Editing an antibody Fv against a Micrococcaceae 3-hydroxyacyl-CoA dehydrogenase

The target is 3-hydroxyacyl-CoA dehydrogenase from Micrococcaceae, possibly a single domain of it: MRALARTIAQAAVEVLAGTRPVQQLSRTLDPGCLAALQHRAALTRAHAASVQGGQSRLHRSPMVRSVHLCAVTDGVYEASLVVSEELRSRAVAMRLEGNNGAWKVTALEIG

The starting Fv, numbered sequentially along each chain, is: VH: QVQLVQSGAEVKKPGASVKVSCKAFGYTFTSYFMHWVRQAPGQGLEWVGWIFPDFGTPNYAQKFQGRVTMTRDTSISTAYMELSRLRSDDTAVYYCARLHLGIEAFDIWGQGTMVTVSS VL: DIQMTQSPSSVSASVGDRVTIACRASESIGNELNWYQQRPGKAPQLLIYAASKLHSGVPSRFSGSGSGTDFTLTINSLQPEDFATYYCQQQYSEPLTFGGGTKLEIK

Backbone model:
Amino acid sequence: MRALARTIAQAAVEVLAGTRPVQQLSRTLDPGCLAALQHRAALTRAHAASVQGGQSRLHRSPMVRSVHLCAVTDGVYEASLVVSEELRSRAVAMRLEGNNGAWKVTALEIG
Amino acid sequence: QVQLVQSGAEVKKPGASVKVSCKAFGYTFTSYFMHWVRQAPGQGLEWVGWIFPDFGTPNYAQKFQGRVTMTRDTSISTAYMELSRLRSDDTAVYYCARLHLGIEAFDIWGQGTMVTVSS
Amino acid sequence: DIQMTQSPSSVSASVGDRVTIACRASESIGNELNWYQQRPGKAPQLLIYAASKLHSGVPSRFSGSGSGTDFTLTINSLQPEDFATYYCQQQYSEPLTFGGGTKLEIK
Repeated sequence: MRALARTIAQAAVEVLAGTRPVQQLSRTLDPGCLAALQHRAALTRAHAASVQGGQSRLHRSPMVRSVHLCAVTDGVYEASLVVSEELRSRAVAMRLEGNNGAWKVTALEIG
Repeated sequence: QVQLVQSGAEVKKPGASVKVSCKAFGYTFTSYFMHWVRQAPGQGLEWVGWIFPDFGTPNYAQKFQGRVTMTRDTSISTAYMELSRLRSDDTAVYYCARLHLGIEAFDIWGQGTMVTVSS
Repeated sequence: DIQMTQSPSSVSASVGDRVTIACRASESIGNELNWYQQRPGKAPQLLIYAASKLHSGVPSRFSGSGSGTDFTLTINSLQPEDFATYYCQQQYSEPLTFGGGTKLEIK
């Protein structure tokens, strides 16, 4: 479960950084989480374009520094993670809900 | 009906590379971690690493870092492990194994692929 | 890295016997220990997960116990098909590690 939470958090931060297409998370994030992440990624690109003259660059891959996992009940986990990027760290919180081996993110917060 | 089917045996010379395939049947390939484990002749089991097929994110044991690459093709439900700069002590049977997150164990294994490295 | 030590390295027993295999971790792993059976020329198969939980389809003559650093696999009423090598494996931290194996020979 820690490996799954770490992988999702890294992927979500990469979406915000513009280095991962949001659709790669479409099977793991529920529709509400996916839409919210997509909207935030679009706002981040629009701001970067206005500040940097429309030029986008690949960044160093984000690194998960810590994972705290809590079993809330059968088939429900909550995770708190710290993800470092080149110039900052982000807090990530998620709720994972499972049904017979299939897990989805049903809540996602990124600092 | 759930099974993992691996590519056939390989004979390689030192310094070459090998790429082993593992095709998944009867389950949702993208929902499970795929691990790779090897076994030298007459020896025990050694963990190589994993890939998460939905994202393509790999993680490798430090011993193999820089020599192993794990990839997948989700359109054909197939995982791959490539090992480069082969040496004689890489001679082993290479297994793919599915990790079931509900039980945190390898519940399905491929049949194994023998890789022989000899001059 | 967490080292897993199995004992004995081999054991000979008769059909109907009770066999116990020990596994020791170099540091506490809670209950995050799995047992696998490997028949000659075959891939490993899961027997027990979470130290004591029997995997689906595994005969009830297999049982596991222990926590922390000391674990055991017990086979009651040994059958001819139980001729195999048995491995413990810790799932607590990466790199995932296996015991050296215990070869069970039937007299």

All structures and outcomes here come from comparing computer predictions of the complex, and none is measured.

The first mutant is VH S31T+W50N+D54S. S31 grazes target G101, W50 rests against target A3, and D54 lies against target R27 while hydrogen bonding to T28. The predicted verdict is a severely impaired binder. It has no reliable pose, so losing the aromatic ring or the acid beside R27 is only a plausible cause. The starting Fv remains the working design.

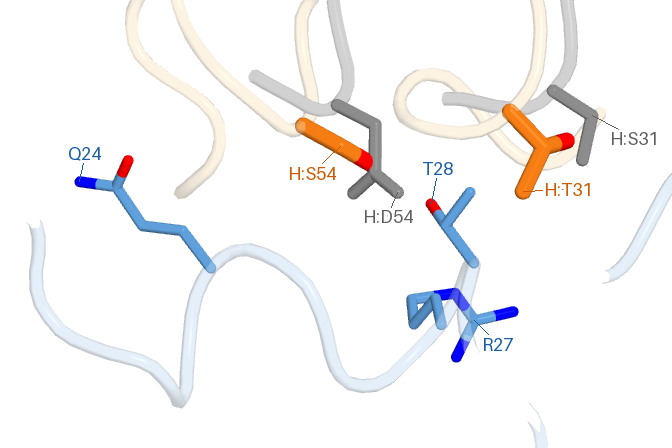
VH D54S and S31T are shown with target Q24, R27 and T28, with old side chains gray, new ones orange and target residues blue. These views use one predicted model apiece and draw its polar contacts as dashes; the text counts only contacts that most of the models share.

Next, VL Y92E replaces a CDR-L3 tyrosine that has no consistent contact with the target. This gives a loss in predicted affinity. The Fv's placement becomes uncertain, and the contacts don't explain why.

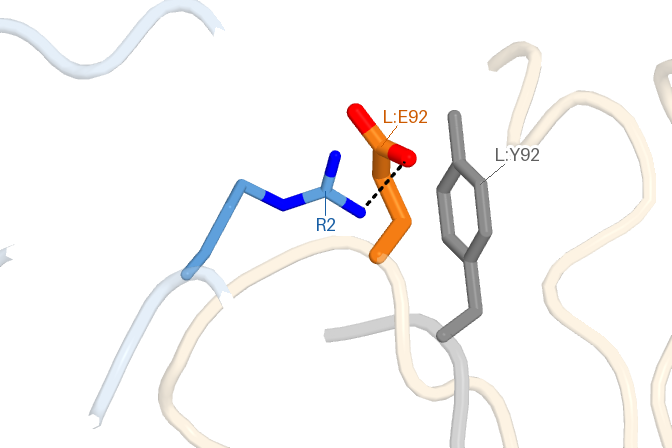
VL Y92E is shown with target R2.

VH L101N puts a polar amide in CDR-H3, where leucine nestles against target M1, L4 and W103. It renders the binder much less potent in the prediction, with no dependable pose. The loop in its present form probably relies on that hydrophobic contact.

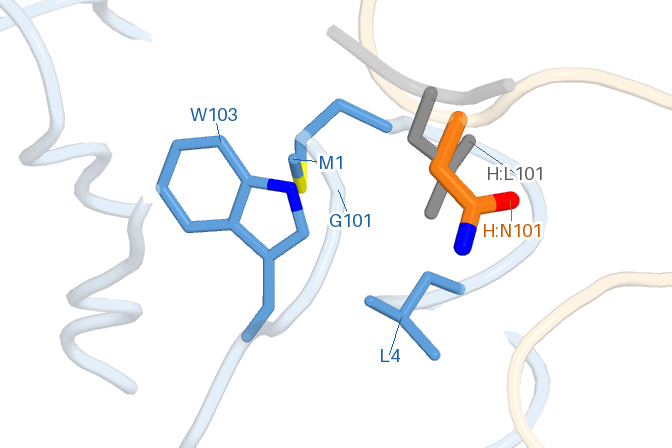
VH L101N is shown with target M1, L4, G101 and W103.

Now take VH F33I+F55Y+E104I. F33 touches target A3 and L4, and E104 hydrogen bonds to the backbone of target M1. F55, in CDR-H2, sits among the target's helical residues T7, I8, A11, Q24, L25 and T28, with a backbone hydrogen bond to R20. Following these edits, modelled binding is sharply reduced, and no clear pose emerges. A tyrosine hydroxyl could be costly to bury in that partly nonpolar site, but either of the other edits could be responsible.

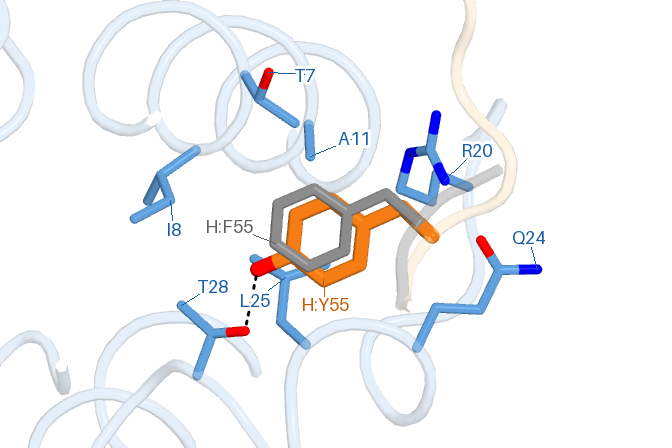
VH F55Y is shown among target T7, I8, A11, R20, Q24, L25 and T28.

VH Y32F+L101N removes the hydroxyl from a tyrosine that brushes target N100 and G101, and again replaces the leucine on target M1, L4 and W103. The pair is likely a setback, and its pose is unresolved. The predicted drop is smaller than for L101N alone, which hints that F32 softens it.

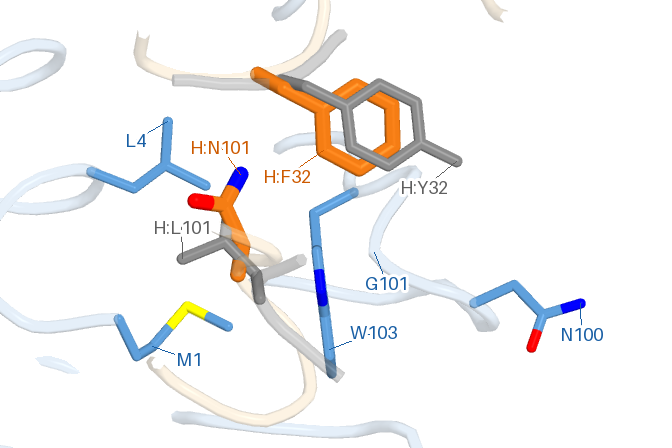
VH L101N and Y32F are shown with target M1, L4, N100, G101 and W103.

VH E104Y changes only the glutamate that hydrogen bonds to the backbone of target M1. After this edit, computed affinity is far lower, with no trustworthy pose. A carboxylate may suit the backbone at the start of the target chain better than a bulky ring does, which would also fit the mutant containing E104I.

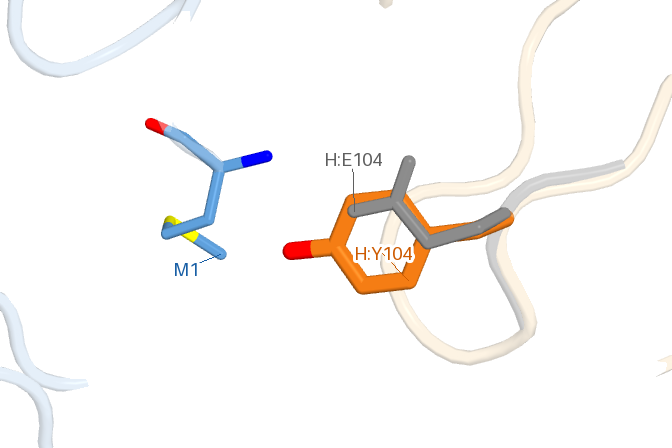
VH E104Y is overlaid on the earlier design's pose beside target M1.

VH F52Y+D54A alters CDR-H2, where F52 lies against target L4 and T7, and D54 meets target R27 and T28. The prediction is a badly impaired binder that cannot be placed with confidence. An added hydroxyl next to target L4 may be unfavorable, though this pair doesn't separate the two edits.

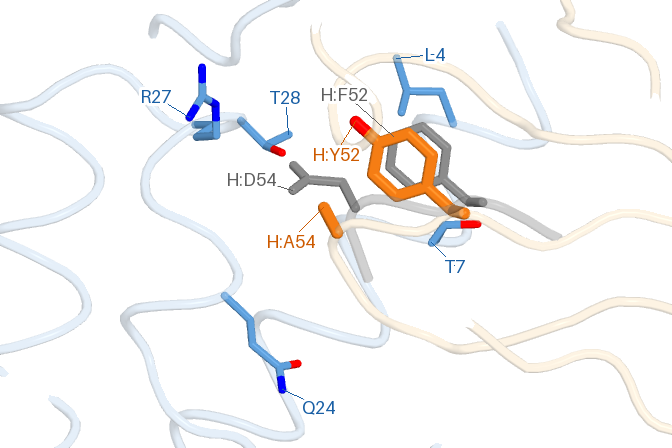
VH F52Y and D54A are shown with target L4, T7, Q24, R27 and T28.

In VH Y32F+H100N+G102S, the old residues contribute little direct contact. VH Y32 skims target N100 and G101, VH H100 skims target G101, and VH G102 has no steady partner. The result is a gain in predicted affinity, and this becomes the working design. VH F32 now settles against target G101, VH S102 lightly touches target W103, and VH N100 makes no lasting contact. Elsewhere, VH S31 picks up target A102 while VH W50 leaves target A3. CDR-H1 seems to fit the target's loop and adjoining strand more closely, but the credit belongs to the edits as a group.

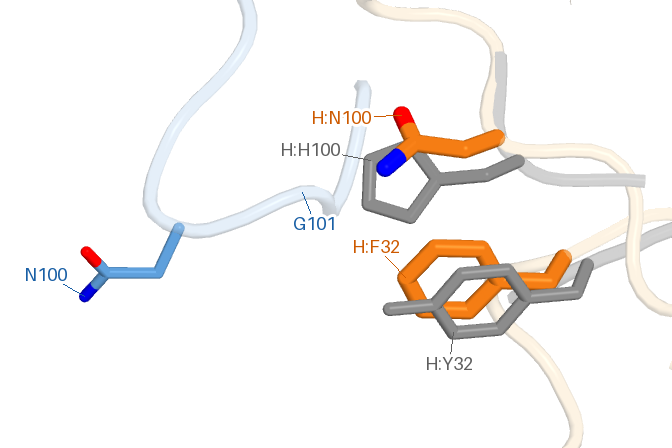
VH Y32F and H100N are shown with target N100 and G101.

On that background comes VH F55Q + VH S102E + VL Y92F. F55 occupies its site between the target's helical stretches, S102 grazes target W103, and Y92 now has a backbone hydrogen bond to target R2. These edits make the expected binding much weaker and leave the pose in doubt. Glutamine probably fills the site less well than a phenyl ring, although the new charge or the VL edit may also matter.

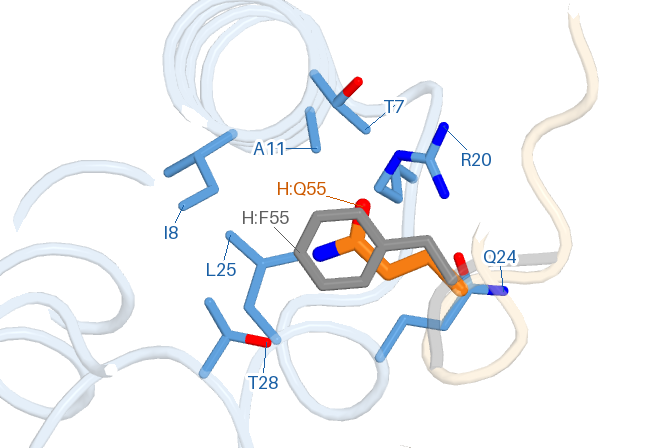
VH F55Q is overlaid on the earlier design's pose among target T7, I8, A11, R20, Q24, L25 and T28.

VH F52R+L101D replaces the phenylalanine on target L4 and the leucine on target M1, L4 and W103. Predicted binding is greatly reduced, with no convincing pose. Both edits bring a charge to a nonpolar surface, where shedding water is likely to be expensive.

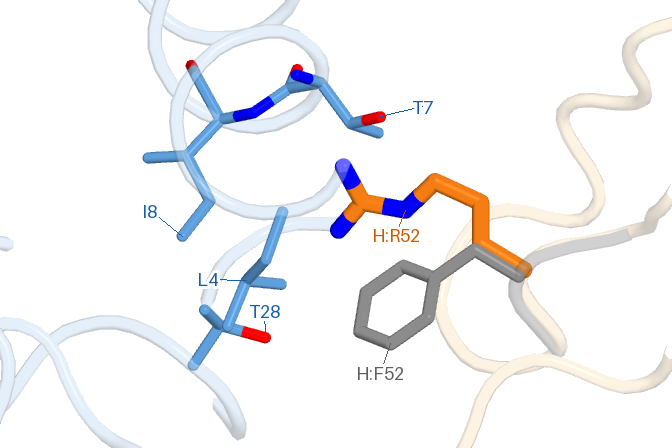
VH F52R is overlaid on the earlier design's pose with target L4, T7, I8 and T28.

VH D54A+L101N revisits the aspartate on target R27 and T28 and the leucine on target M1, L4 and W103. It is likely an improvement, and both edits join the working design. VH A54 only brushes target Q24 and T28, and VH N101 keeps just the packing against target M1. VH F55 regains its backbone hydrogen bond to target R20, while VH T57 loses touch with target T7.

Both edits appeared earlier in losing mutants, so context matters. With VH N100 and S102 on either side, CDR-H3 may no longer need the leucine, and alanine may let neighboring VH F55 seat better. Neither edit is tested alone on this background.

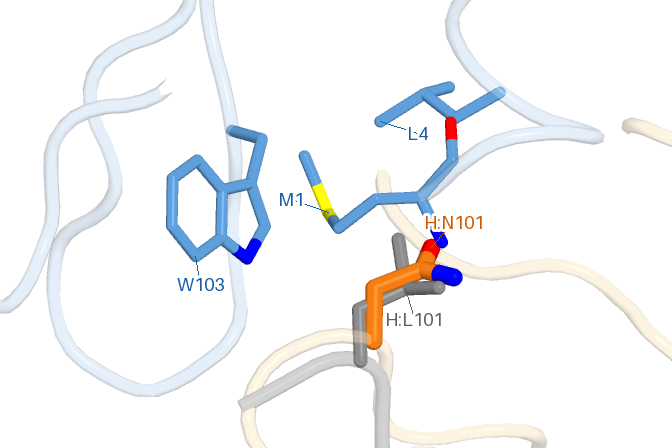
VH L101N is shown with target M1, L4 and W103.

VH F32H+F52L changes the ring on target G101 and the ring on target L4 and T7. Afterward, the modelled affinity is far lower. The Fv adopts a different pose, with VH H32 just reaching target S80 and VH L52 against target E78. That suggests one or both phenylalanines help hold it at the original site.

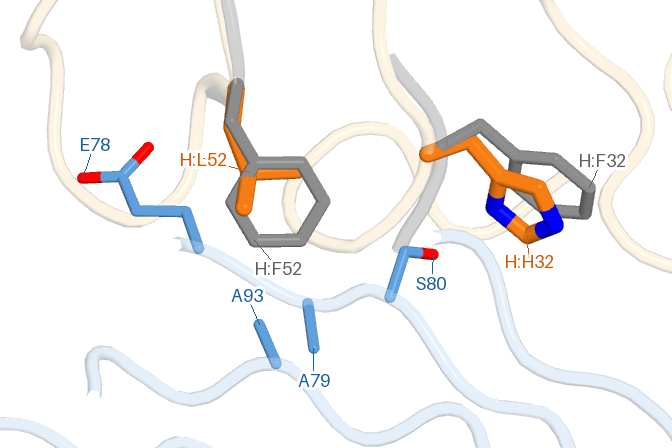
VH F52L and F32H are shown with target E78, A79, S80 and A93, with the earlier binder overlaid on the mutant's pose.

VH T30Y+A54H enlarges two residues with only glancing contacts, T30 to target R27 and A54 to target Q24 and T28. The computed verdict is a heavily impaired binder. There is no firm pose to inspect, but this edge of the interface may lack room for one or both rings.

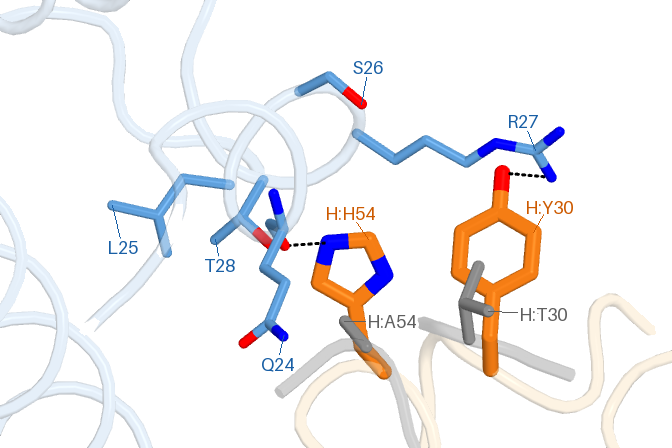
VH A54H and T30Y are shown with target Q24 through T28.

Next is VH F33L+S102L. In the working design, F33 covers target A3, L4 and T7, and S102 hydrogen bonds to target W103. This mutant shows a large loss in predicted affinity. VH L33 scarcely reaches target A3 and L4, and VH F55 loses its backbone bond to target R20. VH L102 does lean on target W103 and form a backbone hydrogen bond to Y77, and VH E104 gains packing against target M1. Those additions apparently cannot make up for the thinner helix contact and lost hydrogen bonds.

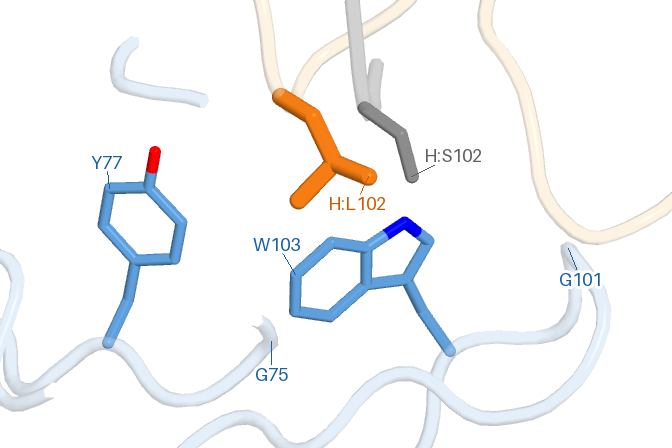
VH S102L is shown with target G75, Y77, G101 and W103.

VH S31N + VL G30S changes a serine resting on target A102 and a CDR-L1 glycine with no regular contact. It leaves the binder about as potent as before in the prediction, and the edits are not kept. VH N31 still rests on target A102 and VL S30 finds no partner, so both positions seem to tolerate a modest polar change.

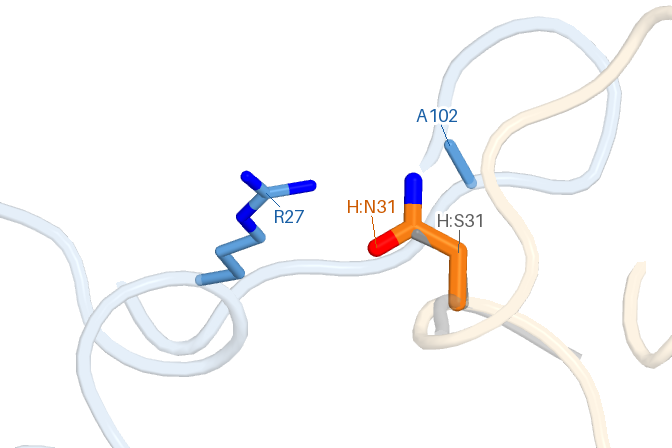
VH S31N is shown with target R27 and A102.

VH F55L + VL P95R replaces the ring between the target's helical stretches and a CDR-L3 proline with no stable contact. Following these edits, predicted binding is reduced. VH L55 keeps target T7, A11, Q24, L25 and the backbone bond to R20, but no longer reaches I8 or T28. VH T30, F52 and T57 gain packing against target R27, T28 and T7, respectively. Leucine probably underfills the site, though replacing the proline could contribute.

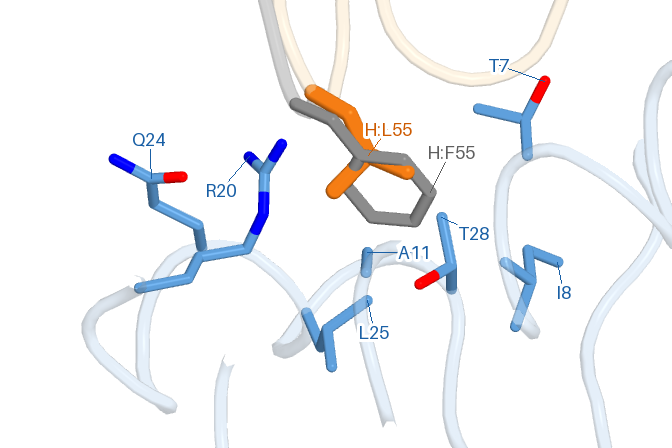
VH F55L is shown among target T7, I8, A11, R20, Q24, L25 and T28.

VH P58T replaces a CDR-H2 proline that has no persistent target contact. It is predicted to be an improvement and enters the working design. The new threonine has no steady contact either, but neighboring VH T57 gains a hydrogen bond to target T7, while VL E94 loses its salt bridge to target R6. The benefit is probably indirect: removing proline's backbone constraint may let T57 turn toward its partner.

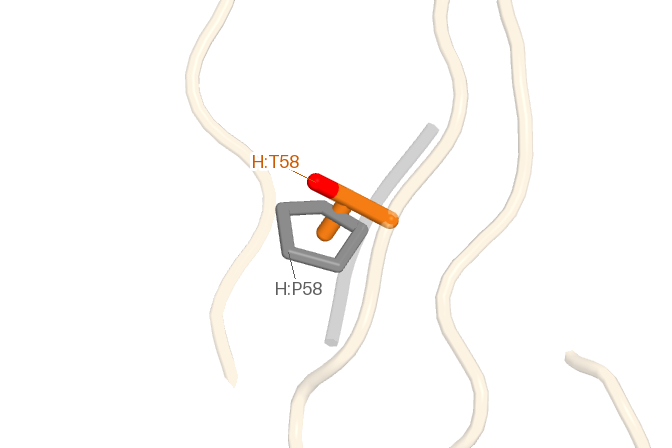
VH P58T is shown with no target residue close enough to draw.

VH F55H puts a smaller, polar ring where phenylalanine contacts target T7, I8, A11, Q24, L25 and T28. After this edit, the expected affinity is lower. VH H55 hydrogen bonds to target T7 and T28 and keeps the backbone bond to R20, but loses the packing against Q24 and L25. VH F52 gains target T28, while VH F32 loses target A102 and VH F33 loses target T7. The new hydrogen bonds seem a poor trade for the phenyl ring's broader fit.

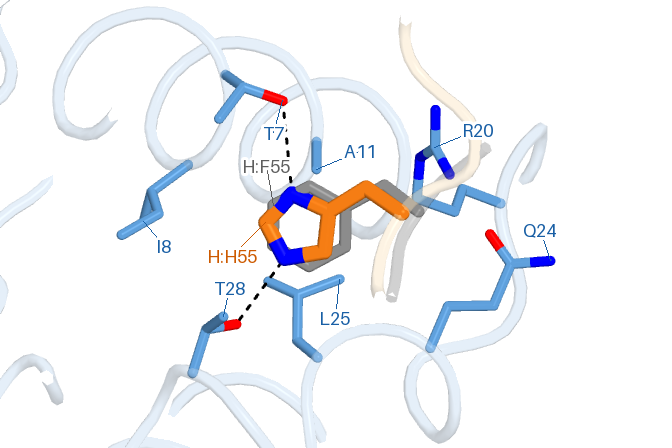
VH F55H is shown among target T7, I8, A11, R20, Q24, L25 and T28.

The best design overall carries VH Y32F+D54A+P58T+H100N+L101N+G102S, with VL unchanged. It is predicted to be far better than the starting Fv, and its interface is modelled with confidence.

Its sequence is: VH: QVQLVQSGAEVKKPGASVKVSCKAFGYTFTSFFMHWVRQAPGQGLEWVGWIFPAFGTTNYAQKFQGRVTMTRDTSISTAYMELSRLRSDDTAVYYCARLNNSIEAFDIWGQGTMVTVSS VL: DIQMTQSPSSVSASVGDRVTIACRASESIGNELNWYQQRPGKAPQLLIYAASKLHSGVPSRFSGSGSGTDFTLTINSLQPEDFATYYCQQQYSEPLTFGGGTKLEIK

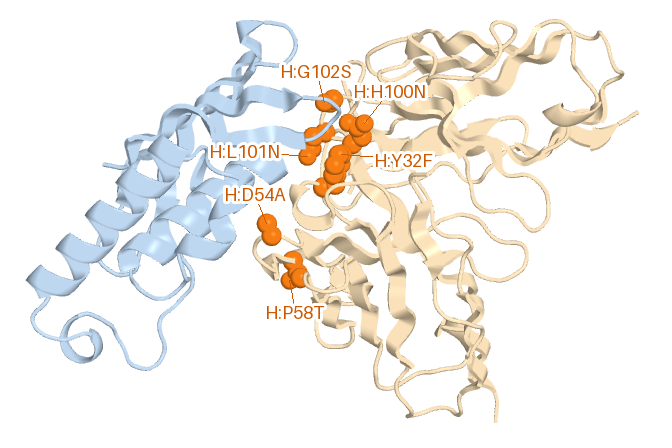
The whole final complex is shown with the target pale blue, the binder pale orange and the side chains that differ from the start as orange spheres.

For this target, the predictions favor a core of phenylalanines against the helices. VH F33 and F52 cover target L4 and T7, and VH F55 fills the site lined by target T7, I8, A11, Q24, L25 and T28. Every mutant that changes one of these rings fares worse, although only F55H is tested alone. Beside the core, VH S31 and F32 cover the target's G101 and A102 stretch.

Around those contacts, the predictions favor polar partners: VH T57 for target T7, VH S102 for target W103, and the acidic VH E104 for the backbone of target M1. Target R2 takes a salt bridge from VL E32 and a backbone hydrogen bond from VL Y92. The preferred design also has a small residue at VH 54 and threonine in place of proline at VH 58. Asparagine at VH 101 is favored only in the company of D54A and the edited CDR-H3.

The predictions argue against charges facing the target's L4 patch, added bulk at the VH 30 and 54 pair, tyrosine at VH 104 and glutamate at VL 92. They also discourage giving up aromatic packing for extra hydrogen bonds at VH 55.